A tyrosine on a loop of the target, a YdhG-like domain-containing protein, was the landmark of this site, with side chains from the first two helices of an 88-residue minibinder gathered around it.

Target: MTPTALPPITDPIGDYIAAQSVDMQPRLYEVYQAIASVLPDATEKMSYGIPTFWQGRNLIHFAAFTRHIGIYPGSKAIEAFNDRLTEYKTSKGTIQIPNDKPLPLGLIKELAQWSKEHNAR

Starting binder: PSLAYKQLAAAIEQIVEIHEAGIEGDEGDAETFADLFLDSIEPMALGGEDVKAFHEKVRREVPPETVELIEEFLRKFLTEEELRKVRQ

That residue was the target's Tyr48, met by Ala11, Gln14, Ile15 and Asp29 of the binder. The binder's helix 2 continued across the target's strand residues Ile50, His61 and Tyr72 toward a loop carrying Phe65 and Arg67. All structures here were predicted, and all changes in binding were computed from them rather than measured. Each mutant was made from, and compared with, the working design, meaning the best sequence up to that point.

## Mutant 1: P43D

The binder bearing P43D was predicted to outperform the starting sequence. The proline, in helix 2, had rested against the target's Phe65; aspartate kept that contact and also reached His68. Removing a proline from a helix may have helped too. The swap was kept.

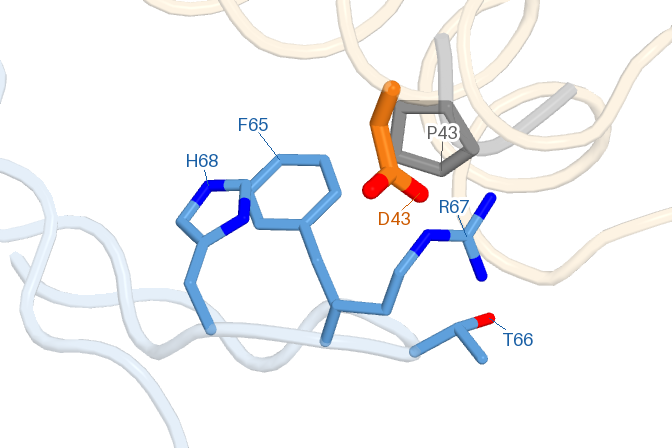
P43D, with the old side chain in gray, the new one in orange, and target residues Phe65, Thr66, Arg67 and His68 in blue. The close-ups each come from a single predicted structure, whose polar contacts are dashed; the discussion ignores those that don't recur across predictions.

## Mutant 2: E82D

Binding was modelled for E82D, which neither helped nor hurt. In helix 5, the binder's Glu82 had touched the target's Ser91 and hydrogen-bonded to its Lys92 backbone. The shorter aspartate hardly reached either, suggesting that those contacts contributed little. Glutamate stayed.

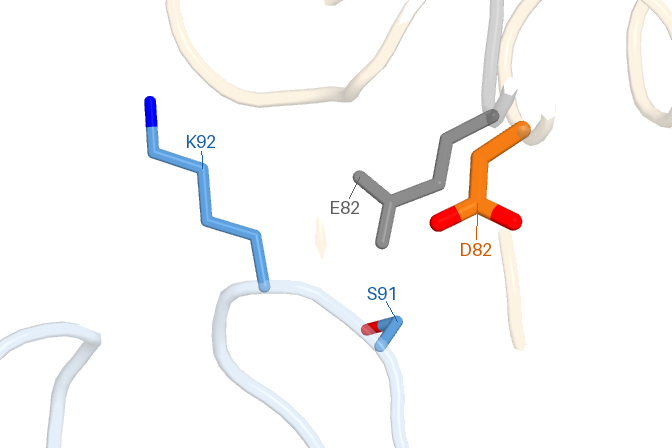
E82D beside the target's Ser91 and Lys92.

## Mutant 3: G47N

G47N appeared to improve predicted binding. Glycine, late in helix 2, had only grazed the target's Arg67, whereas asparagine supplied an amide that hydrogen-bonded to Thr66 on the same loop, a plausible source of the gain. Other contacts came and went, with the binder's Asp35 acquiring bonds to the target's Ser91 and Gly93 backbone. The swap was carried forward.

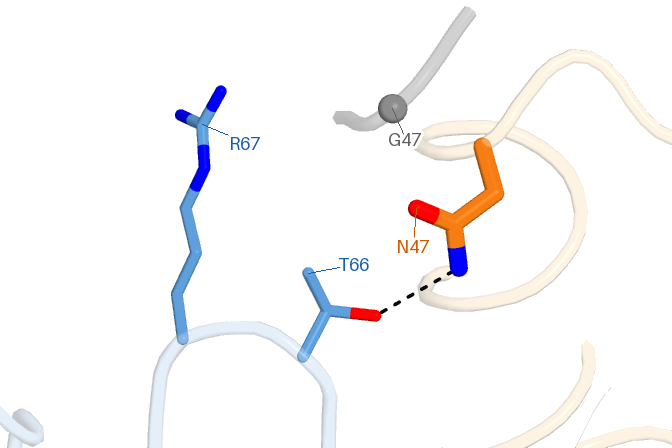
G47N with the target's Thr66 and Arg67.

## Mutant 4: L36K

L36K greatly weakened computed affinity and was dropped. Midway along helix 2, the leucine had nestled among the target's Tyr48, Ile50 and Tyr72. Lysine retained the first two partners but lost Tyr72, and probably paid heavily for bringing a charge into this hydrophobic patch.

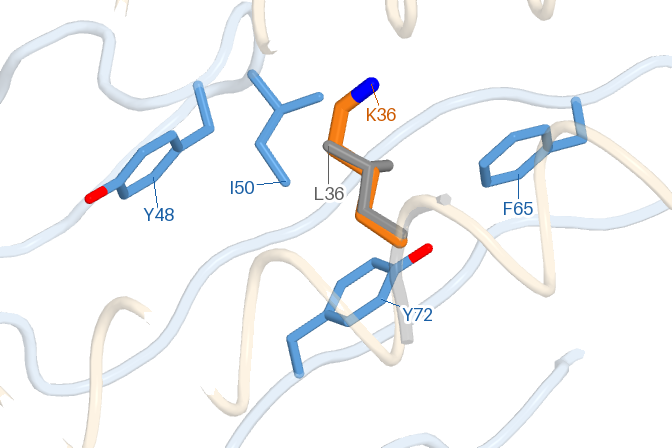
L36K among the target's Tyr48, Ile50, Phe65 and Tyr72.

## Mutant 5: N47D

With N47D in place, the target was predicted to be engaged less well than by the working design. Aspartate traded the hydrogen bond to the target's Thr66 for a salt bridge with Arg67. The neutral amide seemed the better partner for this loop, although contacts also shifted elsewhere. Asparagine stayed.

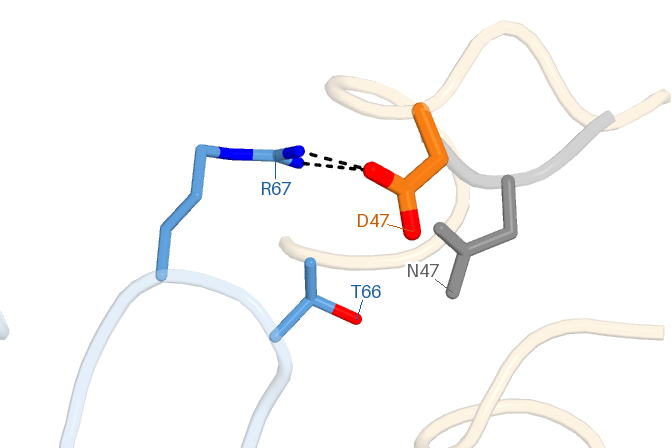
N47D beside the target's Thr66 and Arg67.

## Mutant 6: D43Y

Modelled binding after D43Y was far worse than that of the working design. By now the binder's Asp43 hydrogen-bonded to the side chain and backbone of the target's Thr66. Tyrosine gave up those bonds and the target's Phe65, lying along Thr66, Arg67 and His68 and bonding to the Arg67 backbone. The loop apparently suited a compact acceptor, and aspartate stayed.

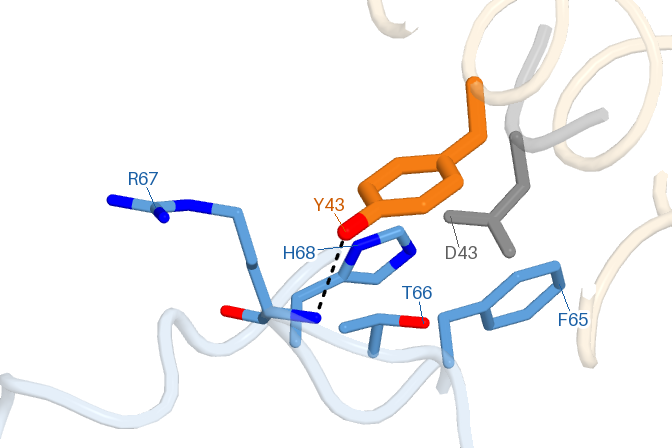
D43Y against the target's loop from Phe65 to His68.

## Mutant 7: S40L

The binder bearing S40L underperformed the working design in the prediction and was set aside. Serine in helix 2 had scarcely met the target's Phe65, while leucine pressed against it. The binder's Leu3, Gln7 and Asp29 lost contacts, so the added bulk may have disturbed how the helices sat.

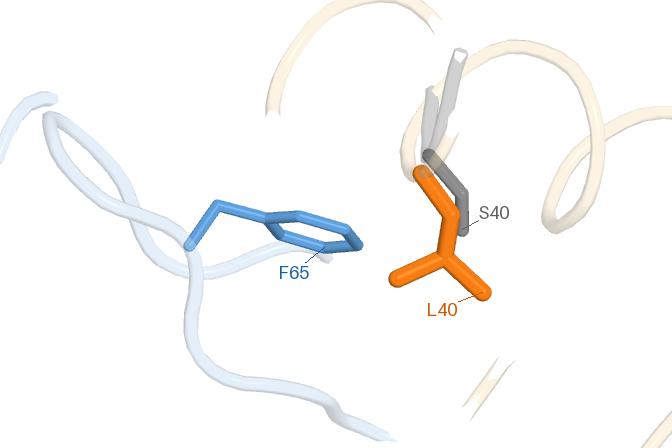
S40L next to the target's Phe65.

## Mutant 8: I18E

Binding was computed for I18E, which helped, and the swap joined the working design. Both isoleucine and glutamate at this helix 1 position only brushed the target's Tyr48, so the contacts did not explain the gain.

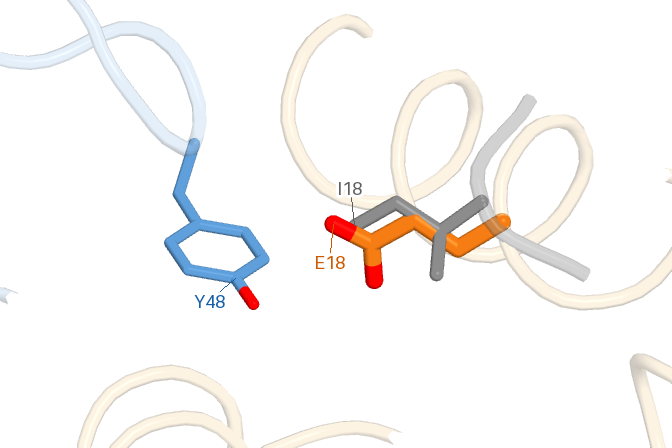
I18E near the target's Tyr48.

## Mutant 9: D26E

D26E appeared to have no effect on predicted binding. In the loop between the binder's first two helices, aspartate already formed a salt bridge with the target's Arg57. Glutamate bridged to Arg121 as well, but such pairs often add little when exposed to water. Aspartate stayed.

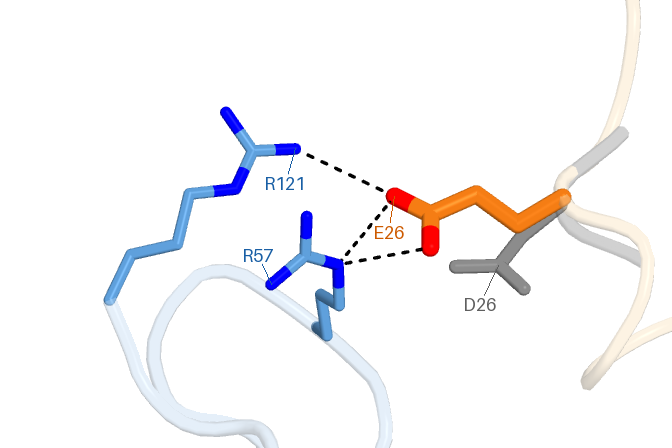
D26E with the target's Arg57 and Arg121.

## Mutant 10: A4F/D39Q

A4F/D39Q weakened expected affinity, and neither swap was kept. Phenylalanine in helix 1 made fuller contact with the target's Phe65 than alanine had. Glutamine in helix 2 kept the hydrogen bond to the target's Tyr72 but exchanged Gln96 for His68, and the binder's Gln7 lost its bond to the target's Tyr16. The cost could not be assigned to either swap alone.

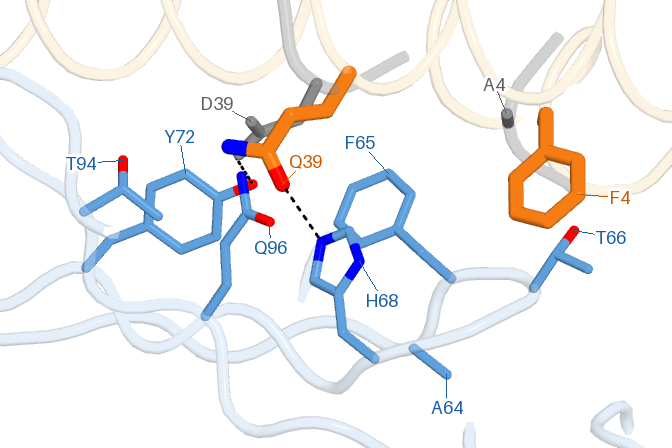
A4F/D39Q with target residues including Phe65, His68, Tyr72 and Gln96.

## Mutant 11: L3F/D43E

With L3F/D43E in place, modelled engagement was poorer than with the working design. Phenylalanine in helix 1 kept the target's Gln20 but left Ala64 for Tyr16. Glutamate reproduced the aspartate's contacts with the target's Phe65 and Thr66, yet the binder's Asp35, Asp39 and Glu42 lost polar interactions. Either larger side chain could have shifted the fit, and both were dropped.

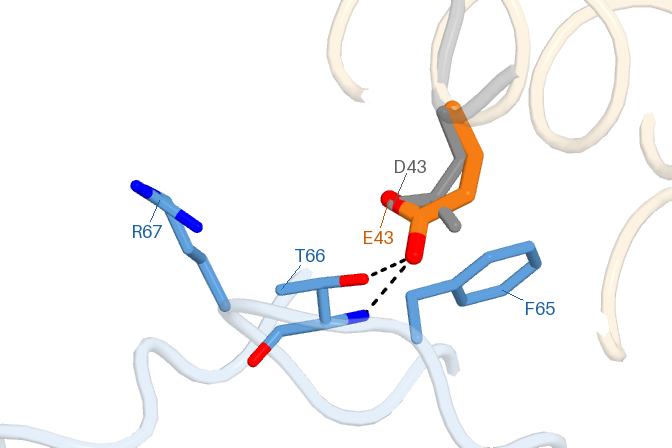
D43E beside the target's Phe65, Thr66 and Arg67.

## Mutant 12: F77L

Predicted binding after F77L was on par with that of the working design. The phenylalanine in helix 4 had leaned on the target's Lys92, which leucine barely reached. The ring contact seemed dispensable, but the swap was not adopted.

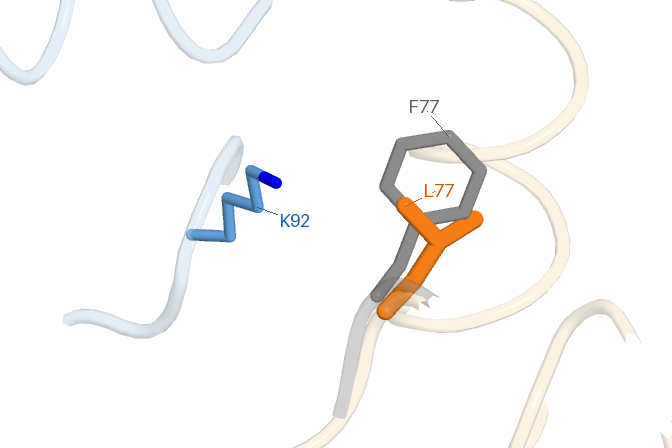
F77L near the target's Lys92.

## Mutant 13: G25I/F77N

The binder bearing G25I/F77N was predicted to outperform the working design, and both swaps were kept. Isoleucine skimmed the target's Tyr48 from a loop position that had made no steady contact, while asparagine replaced ring packing with a hydrogen bond to the target's Lys92. The binder's Glu18 also gained a hydrogen bond to the target's Tyr48. Neither swap was tested alone, so the credit belonged to the pair.

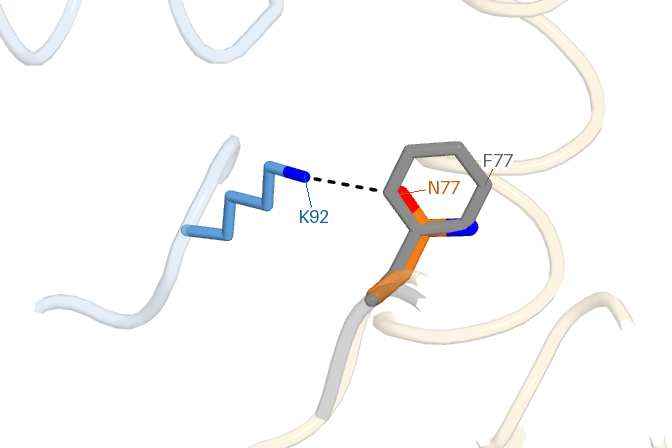
F77N with the target's Lys92.

## Mutant 14: L36V

Binding was modelled for L36V, which made no appreciable difference. Valine lost the target's Tyr48 but still met Ile50 and Tyr72. Set beside the lysine result, this suggested that hydrophobic character mattered more than length here. Leucine stayed.

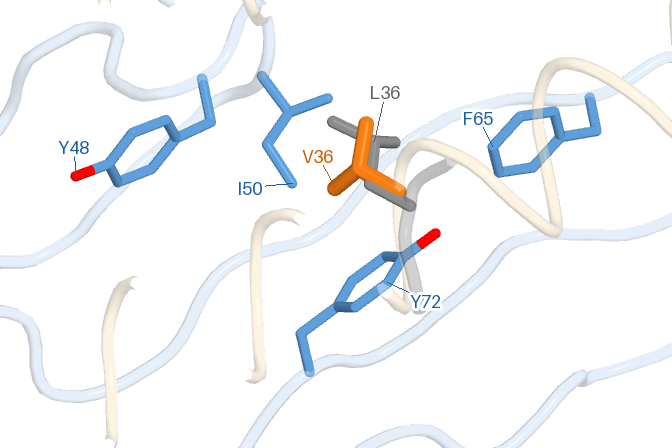
L36V among the target's Tyr48, Ile50, Phe65 and Tyr72.

## Mutant 15: A11G/D39E

A11G/D39E appeared to leave computed binding unchanged and was not carried forward. Glycine in helix 1 largely withdrew from the target's Tyr48. Glutamate kept the hydrogen bond to the target's Tyr72 and bonded to His68 in place of Qln96's amide, while still touching that glutamine. The swaps may each have been harmless, or may have offset one another.

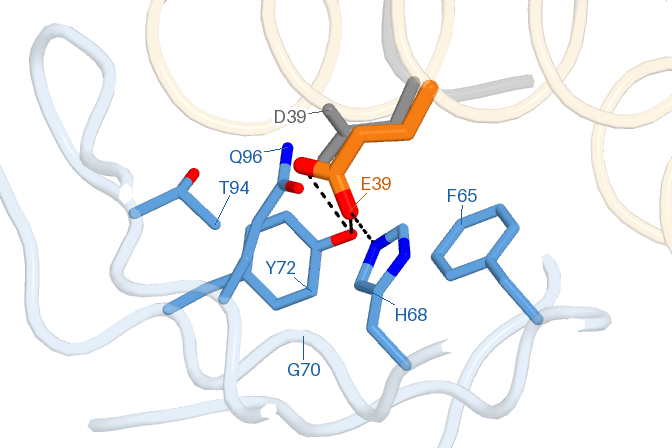
D39E with target residues including Phe65, His68, Tyr72 and Gln96.

## Mutant 16: L46I

L46I left predicted affinity as it was. Leucine, late in helix 2, had lain against the target's Thr66 and Arg67; isoleucine touched only Arg67, apparently at little cost. The working design kept leucine.

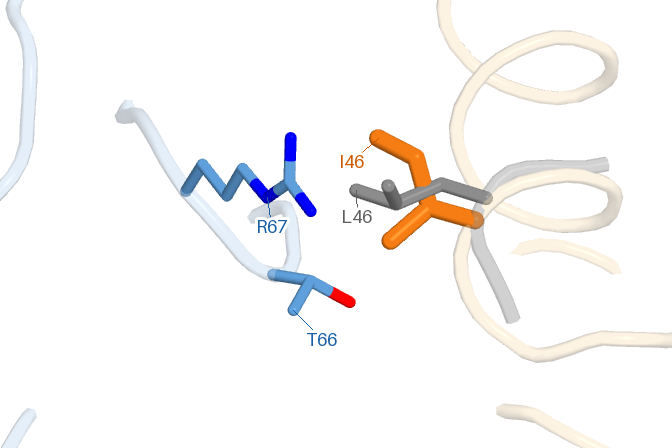
L46I beside the target's Thr66 and Arg67.

## Mutant 17: D35Y

With D35Y in place, the target was expected to be engaged about as well as by the working design. The helix 2 aspartate had hydrogen-bonded to the target's Ser91 and Gly93 backbone. Tyrosine instead lay along that loop from Ser91 to Gly93, its packing perhaps compensating for the lost bonds. Aspartate stayed.

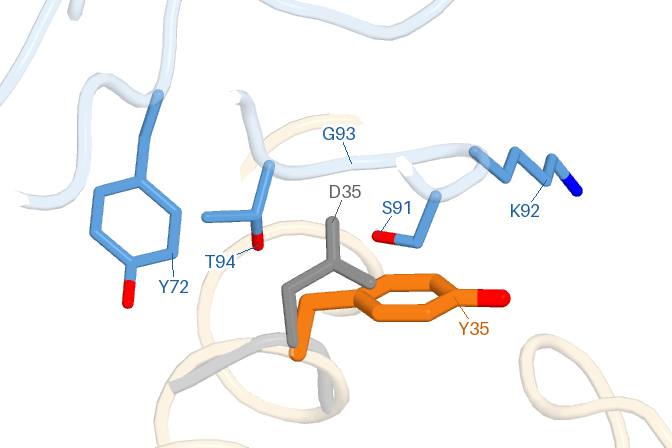
D35Y with the target's Tyr72 and its loop from Ser91 to Thr94.

## What the target wanted

The best design carried I18E/G25I/P43D/G47N/F77N and was predicted to bind far better than the start, through a confidently modelled interface.

Final binder: PSLAYKQLAAAIEQIVEEHEAGIEIDEGDAETFADLFLDSIEDMALNGEDVKAFHEKVRREVPPETVELIEEFLRKNLTEEELRKVRQ

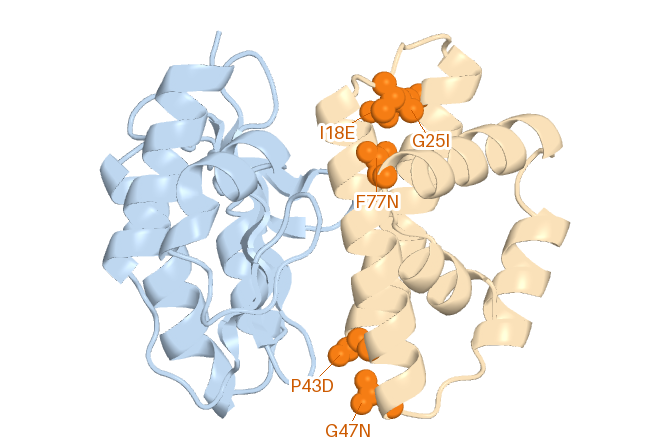
The final complex, with the target in pale blue, the binder in pale orange, and side chains that differ from the start as orange spheres.

The predictions favored an aliphatic side chain, leucine or valine, at binder position 36, over the target's Ile50 and Tyr72. Nearby, the binder's Ala11, Gln14, Ile15, Glu18 and Asp29 surrounded the target's Tyr48. Farther along helix 2, they favored compact polar partners for the target's Thr66: aspartate at binder position 43 and asparagine at 47. An acid at binder position 39 bonded to the target's Tyr72, though alternatives were tested only in pairs, and the binder's Ile25 and Asn77 were likewise favored only as a pair. Binder positions 26, 35, 46 and 82 tolerated the swaps tried.

The predictions argued most strongly against lysine at binder position 36 and tyrosine at 43, and plainly against leucine at 40 and aspartate at 47. A new salt bridge or a larger contact surface did not by itself improve modelled binding.